Designing a minibinder against a ferredoxin-type protein

The surface covered by this binder consisted of loops, a patch of strand and short helices on a 4Fe-4S ferredoxin-type domain-containing protein from an Anaerolineae bacterium. All structures and outcomes described here are a model's predictions, unverified by experiment.

Target, possibly one domain of the full protein: MAKRRGLVVNLERCTGCFACEVACKQEHNLPEGEKWIHVETLGPYEVNGELAMDFVPLATDKCDFCKSRVAAGREPFCVETCPTQALALHDEEQILCLLRTGPRIQICKMGD

Starting binder, 93 residues: NERLRKLERRRFLRNLEAMIDFIERLLEDKDIDEINVNVIIEMAEANLKYFGDVSDEDIEKVRKVRDQKKSVRETLKELLKILEELLERYANQ

The two are predicted to dock like this:
Amino acid sequence: MAKRRGLVVNLERCTGCFACEVACKQEHNLPEGEKWIHVETLGPYEVNGELAMDFVPLATDKCDFCKSRVAAGREPFCVETCPTQALALHDEEQILCLLRTGPRIQICKMGD
Amino acid sequence: NERLRKLERRRFLRNLEAMIDFIERLLEDKDIDEINVNVIIEMAEANLKYFGDVSDEDIEKVRKVRDQKKSVRETLKELLKILEELLERYANQ
Repeated sequence: MAKRRGLVVNLERCTGCFACEVACKQEHNLPEGEKWIHVETLGPYEVNGELAMDFVPLATDKCDFCKSRVAAGREPFCVETCPTQALALHDEEQILCLLRTGPRIQICKMGD
Repeated sequence: NERLRKLERRRFLRNLEAMIDFIERLLEDKDIDEINVNVIIEMAEANLKYFGDVSDEDIEKVRKVRDQKKSVRETLKELLKILEELLERYANQ
């Protein structure tokens, strides 16, 4: 049985640059205004007297984790094009490990 | 407000640095995927527009990079030069 997978973002690396939105649009030929992944801004919040914000790419139910691309041995296009390498596709076991011991992460979408 | 503007400026500079780093990684590859070139040009334009302090002239320079009859590699080198000039300019303000 195939392992359950999820798209995750490292909050320390993501700059909210929109590369993932652009890549997804190009890969799937999305019409203008339609997004299968969208960058959400969290904040601004106060951290030690300074303003900070985080960015989270959130995928909709239409995201298929770039199934055709992955079947051909490539990464999802949003992952491939991420300039800071903040996005990754991991199986559930890897995600649980990161949540326990790794950097700050957020789940962008969990698969079935 | 000054604090929010400082935060947005910091994000913009990080995005410029990230885009420059990405282009440099693409240029290390002998076979550059044209689709990745399209992504980075569109991403660069979007980020320049979002920041709001970048002049229309500078945004147009980025937009017109795709209109030239140049190789993919030459296109990326031109884009890299534009982004490096922008980073230097806005880092010193």

The binder's first helix ran from target strand residues L51, A52 and F55, past the T15–C17 loop, to T81 and P83. Its second helix lay against F18, A19, V22, Q26 and F77. Each trial altered the best design so far, called the reference, and was compared with it.

1. R3Y, in the first helix, was predicted to weaken binding greatly. The arginine had formed a salt bridge with target E46, hydrogen-bonded to the backbone of G49 and rested on L51. With tyrosine, the model could not place the binder reliably, so the new contacts were unknown. Lost charge or a poorly fitting ring might have been responsible. The starting design remained the reference.

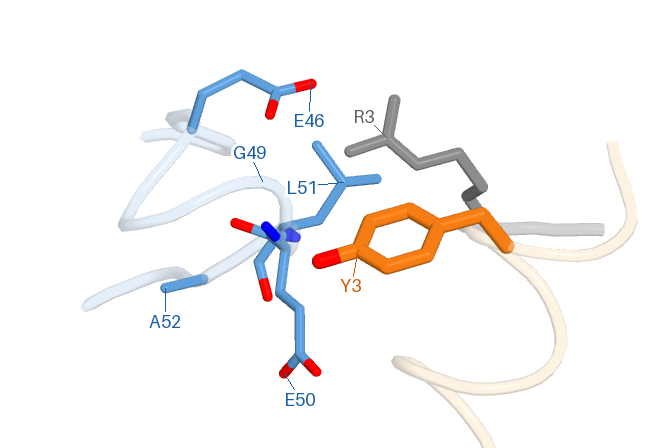
R3Y overlaid on the earlier pose, with the old side chain gray, the new one orange and target residues including E46, G49 and L51 blue. The close-ups each come from a single predicted structure, whose polar contacts are dashed; some don't hold up in repeat predictions, and the text doesn't count them.

2. Basically, L7P, R10K and F22W together pushed predicted binding far downward. In the binder's first helix, L7 had covered target L51, A52 and M53, R10 had grazed L51, and F22 had leaned on T81 and P83. No dependable complex emerged. Proline lacks a backbone NH and disrupts helices, making it a natural suspect, although no substitution was tested separately. All were discarded.

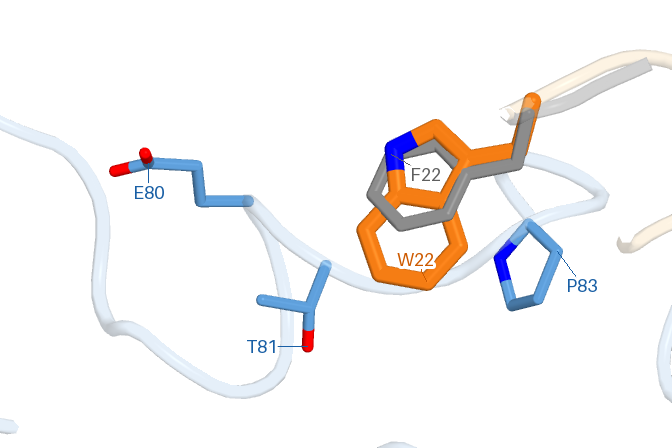
F22W overlaid on the earlier pose, beside target E80, T81 and P83.

3. On this prediction, I35V would make binding weaker. Isoleucine, in the second helix, had touched target F77, whereas the shorter valine made no consistent contact. Binder N36 also lost its hydrogen bond to target E80, and binder V39 and M43 lost contact with T81 and C17 respectively. Reach seemed to matter here, and valine was not kept.

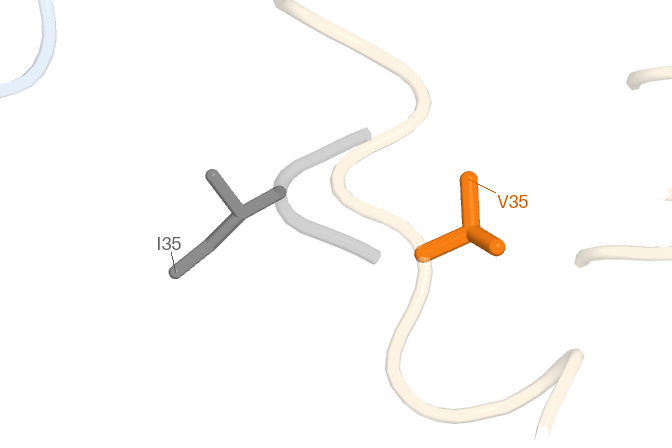
I35V, with the old binder overlaid on the new pose and no target residue near enough to draw.

4. The likely effect of I35K was stronger predicted binding. Lysine preserved the contact with target F77 and added a salt bridge to E27, despite approaching the like charge of R69. Its hydrocarbon stem could stand in for isoleucine while its tip reached an acid, which plausibly explained the gain. This design became the reference.

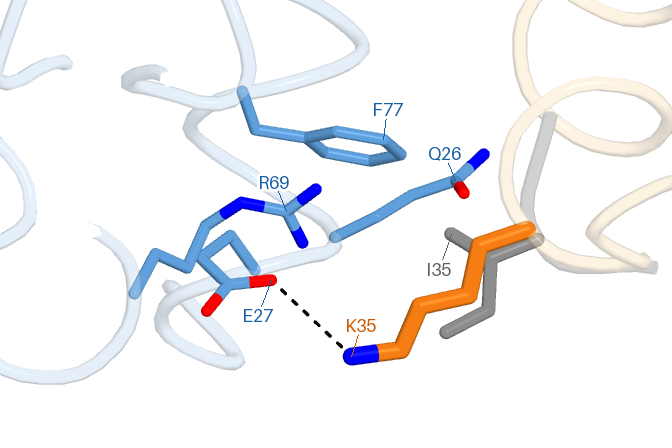
I35K among target Q26, E27, R69 and F77.

5. Flag on R3A, E8Y and A18I, all in the first helix: possible affinity gain in the model. Alanine gave up the arginine's bonds to target E46 and G49 but still touched L51. Tyrosine settled against target M53, which glutamate had only brushed, and isoleucine extended the old alanine's contact with P83 to T15. Added nonpolar contact may have outweighed the lost polar bonds, though credit could not be divided. The salt bridge was evidently dispensable, so its loss alone was a poor explanation for trial 1. All three substitutions entered the reference.

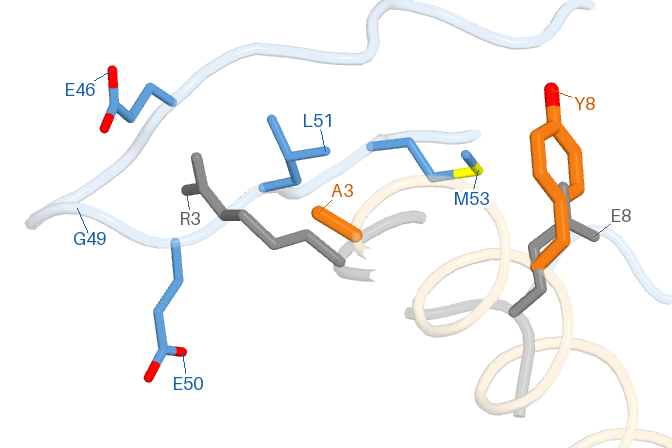
R3A and E8Y near target E46, G49, L51 and M53.

6. Outcome of R14K: the modelled complex was about as stable as before. Both side chains lay against target T15 from the first helix, suggesting that either long, positive residue could serve. The reference retained arginine.

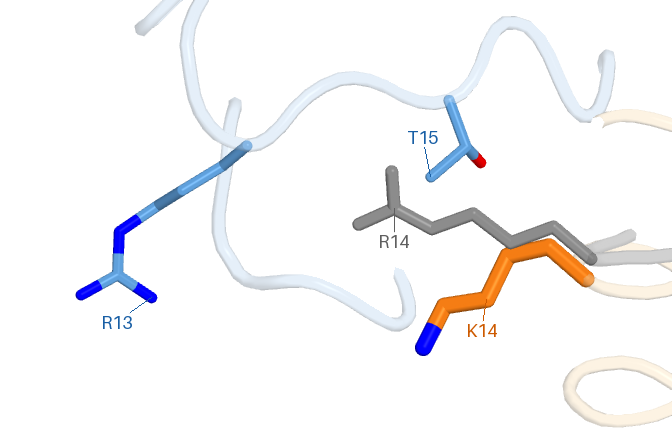
R14K beside target R13 and T15.

7. N15L, R25K and E42D were together predicted to weaken binding sharply. Binder N15 had hydrogen-bonded to both the side chain and backbone of target T15. Leucine touched T15 and C17 but had no polar group to replace those bonds. Binder position 25 lost its faint contact with target P83. In the second helix, the shorter aspartate still reached target V22 and Q26 but lost the salt bridge to the target's K25. Leaving the loop's polar groups unpaired was a plausible, unisolated cause, and the set was dropped.

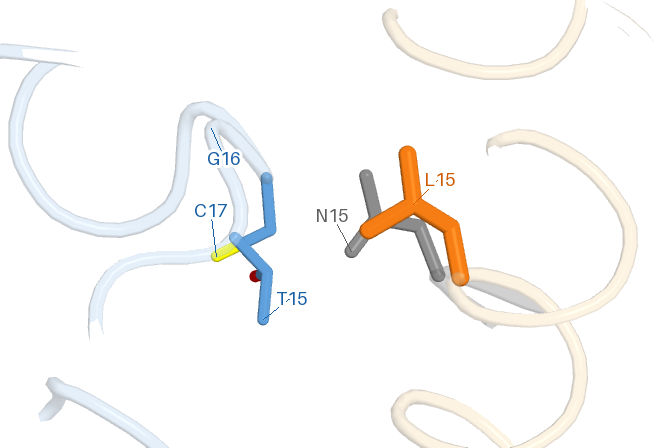
N15L against target T15, G16 and C17.

8. Basically, R11E, M43E and N47A sent predicted binding steeply downward. All three binder positions had faced one stretch of the target: R11 bonded to the G16 backbone and touched F55, M43 covered C17 and A19, and N47 bonded to the C17 backbone and touched F18. The variant had no reliable placement. Acids beside nonpolar surface and the removal of hydrogen-bond donors could each have contributed. The reference stood.

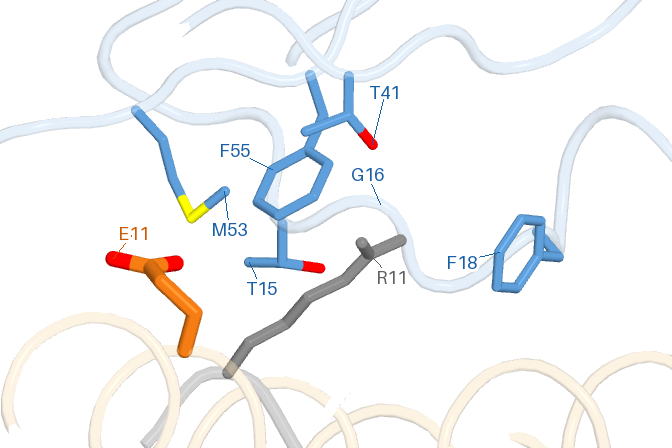
R11E with target residues including G16, F18 and F55.

9. On this prediction, L7F, R11Q and I18H would make binding much weaker. Along the first helix, phenylalanine kept leucine's contacts and added target F55. Glutamine left G16 and F55 and bonded to the T15 backbone, while histidine stayed on P83 and exchanged T15 for T84. Binder F22 lost target T81, and binder N47 lost F18. These rearrangements did not clearly explain so large a drop, and none of the substitutions was retained.

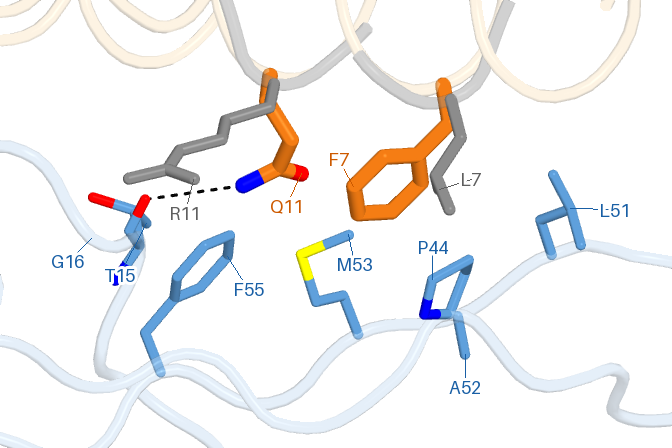
L7F and R11Q near target T15, G16, L51, M53 and F55.

10. The likely effect of R11I was that modelled binding became neither stronger nor weaker. Isoleucine gave up the hydrogen bond to target G16 but lay against M53 and F55, and binder F51 gained contact with target F18 and F55. Nonpolar contact apparently compensated, so neither the charge nor that bond seemed essential. Arginine stayed in the reference.

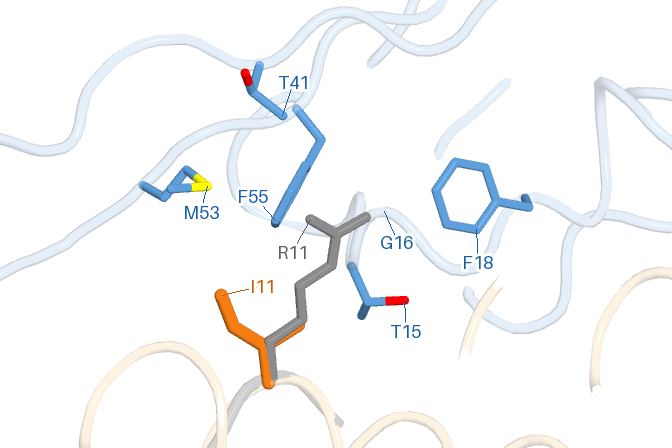
R11I near target G16, M53 and F55.

11. Flag on M43Q: possible large affinity loss in the model. Methionine had reached from the second helix onto target C17 and A19, and with glutamine no trustworthy complex was found. The two are similar in length, so the likely problem was a polar amide shielded from water against a nonpolar patch. Methionine was retained.

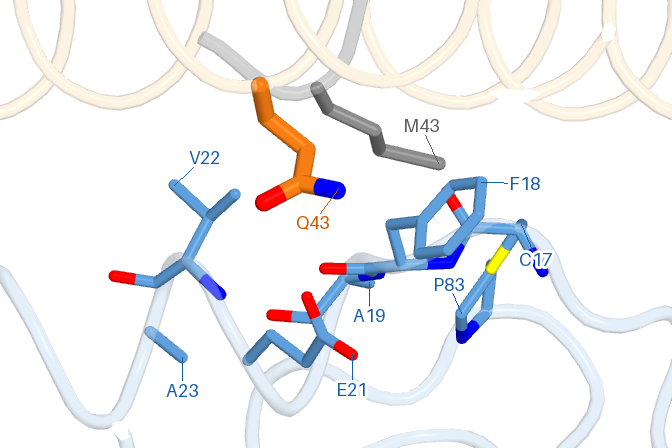
M43Q overlaid on the earlier pose, near target C17, A19, V22 and P83.

12. Outcome of L7Y, R14K and E42Q: a strongly destabilized complex in the prediction. Tyrosine touched target M53 and bonded to its backbone but lost leucine's contacts with L51 and A52. Lysine still lay on T15. Glutamine kept target V22 but lost the salt bridge to K25 and the hydrogen bond to Q26. Since R14K alone had been neutral, suspicion fell on the other two. The reference was unchanged.

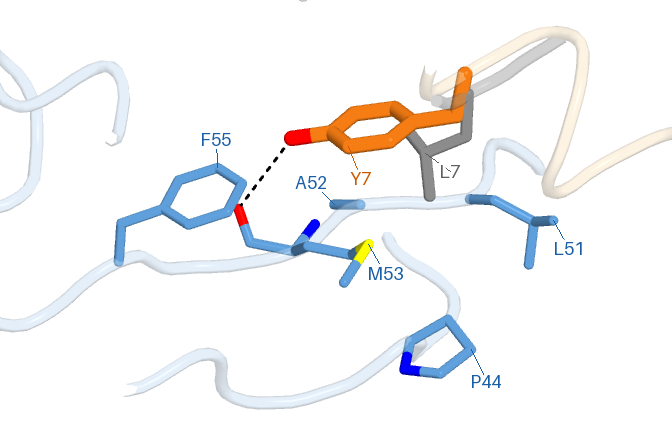
L7Y beside target L51, A52, M53 and F55.

13. R11I, E42Q and N47Y were predicted to weaken binding considerably. Isoleucine again met target M53 and F55. Glutamine lost the bridge to target K25 but this time kept its bond to Q26, although binder N38 and V39 lost contact with that residue. Tyrosine touched target F18 but gave up asparagine's hold on C17, including the backbone hydrogen bond. With R11I neutral alone, the second-helix substitutions were the likelier causes. The set was rejected.

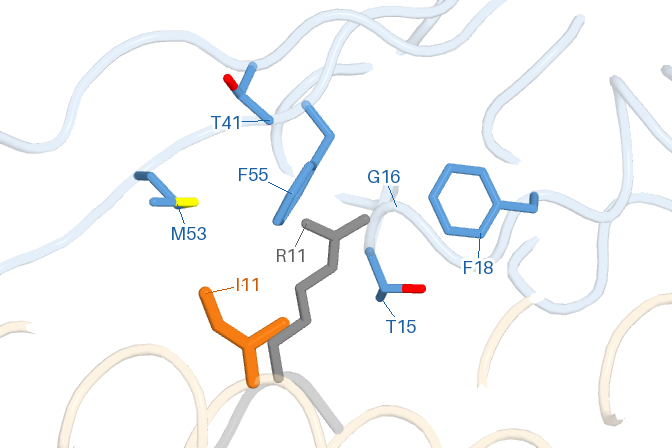
R11I among target G16, F18, M53 and F55.

14. Basically, N47R drove predicted binding far downward. Asparagine had fitted against target C17 and F18 and bonded to the C17 backbone, whereas the arginine variant could not be positioned with confidence. Arginine also donates hydrogen bonds, so its length or charge probably did not suit this close approach to the loop. Asparagine stayed.

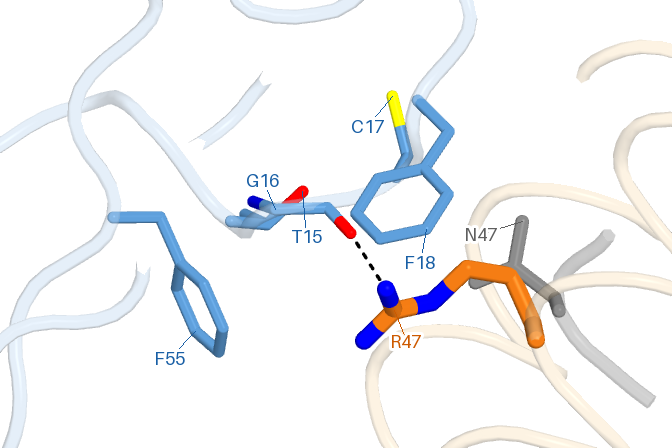
N47R overlaid on the earlier pose, near target G16, C17 and F18.

15. On this prediction, R11K, E42D and Y50D would make binding stronger. Lysine still lay on target G16 and F55, without the backbone bond. Binder D42 kept target V22 but lost the bonds to K25 and Q26, and binder D50 kept F18 but lost tyrosine's hydrogen bond to T41. Binder K35 gained contact with target Q26. The contacts, mostly losses, did not explain the improvement, though it suggested that E42D alone had not caused the drop in trial 7. This variant became the reference.

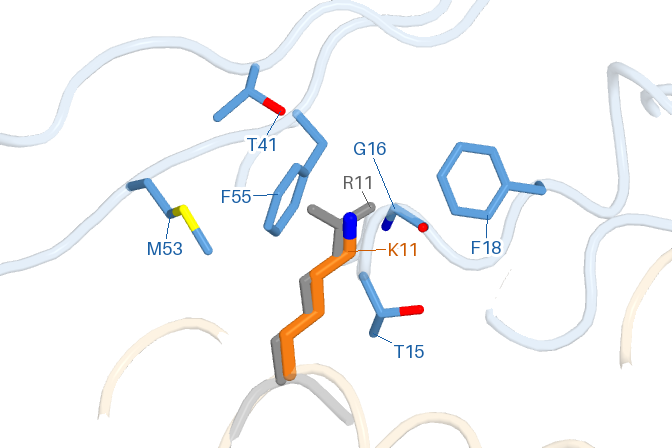
R11K near target G16, F18, T41 and F55.

16. The likely effect of N15K, N36V and M43F was much weaker predicted binding. Lysine replaced asparagine's hydrogen bonds to target T15 with a bond to the G16 backbone. Valine met target F77 and T81, where asparagine had only skimmed F77. Phenylalanine kept target A19 but moved from C17 to V22. Binder K11 and R14 also lost their contacts with G16 and T15 respectively. A disturbed fit along the loop may have outweighed the new contacts, and nothing was carried forward.

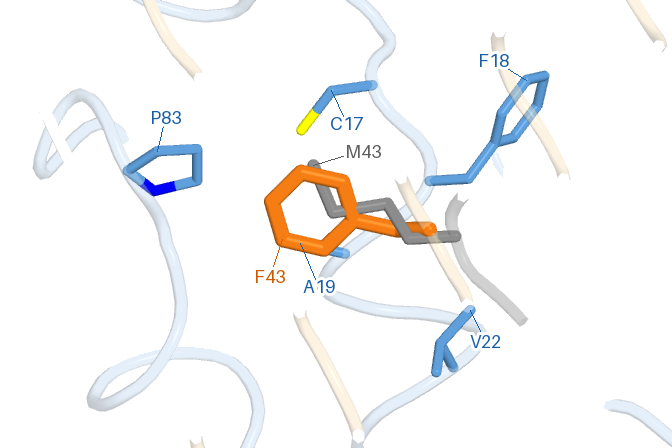
M43F among target C17, A19, V22 and P83.

17. Flag on Y8S: possibly no change in modelled affinity. Serine hardly reached target M53, on which tyrosine had rested, while binder R10 gained a hydrogen bond to the backbone of target L51. The ring seemed dispensable, at least in this background. The reference kept tyrosine.

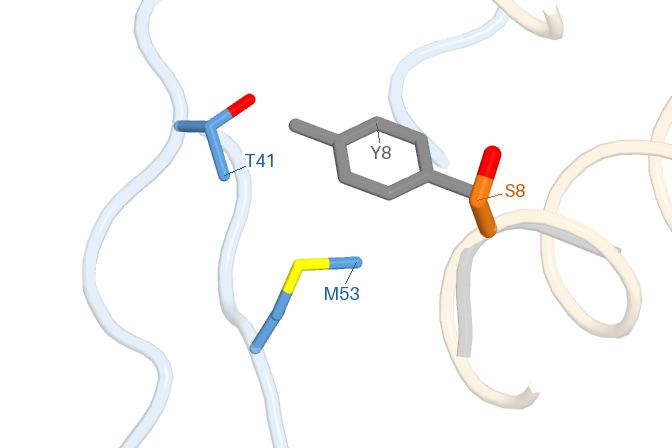
Y8S near target T41 and M53.

The best design overall came from trial 15 and carried R3A, E8Y, R11K, A18I, I35K, E42D and Y50D. It was predicted to bind far better than the start, with a confidently modelled interface.

Final binder: NEALRKLYRRKFLRNLEIMIDFIERLLEDKDIDEKNVNVIIDMAEANLKDFGDVSDEDIEKVRKVRDQKKSVRETLKELLKILEELLERYANQ

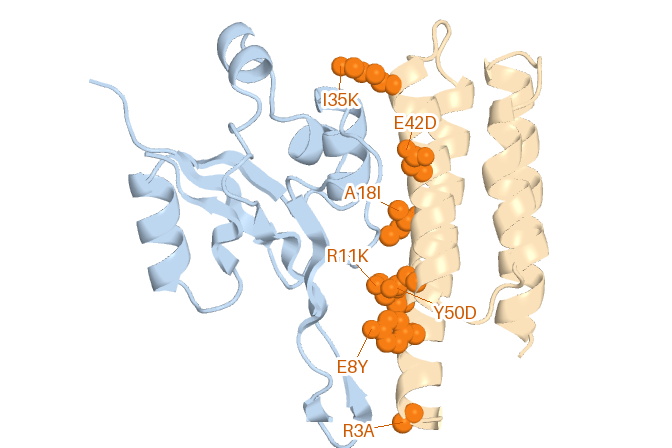
The final complex, with the target pale blue, the binder pale orange and side chains that differ from the start as orange spheres.

The predictions favored a close fit to the target's T15–A19 stretch. Single substitutions supported a flexible nonpolar methionine at binder position 43, over target C17 and A19, and a compact asparagine at 47, bonded to the C17 backbone. Asparagine at 15, paired with target T15, also appeared preferable, though it was only replaced in combinations. At binder position 35, the model favored a long, positive side chain spanning target F77 and E27.

On the same grouped evidence, the predictions favored alanine at binder position 3 and leucine at 7 over the target's L51–M53 strand, and isoleucine at 18 between T15 and P83. Binder positions 8 and 14 accepted the alternatives tested, and 11 accepted arginine, lysine or isoleucine against target F55. The clearest things to avoid were tyrosine at binder position 3, the shorter valine at 35, a polar amide at 43 and a long, charged side chain at 47.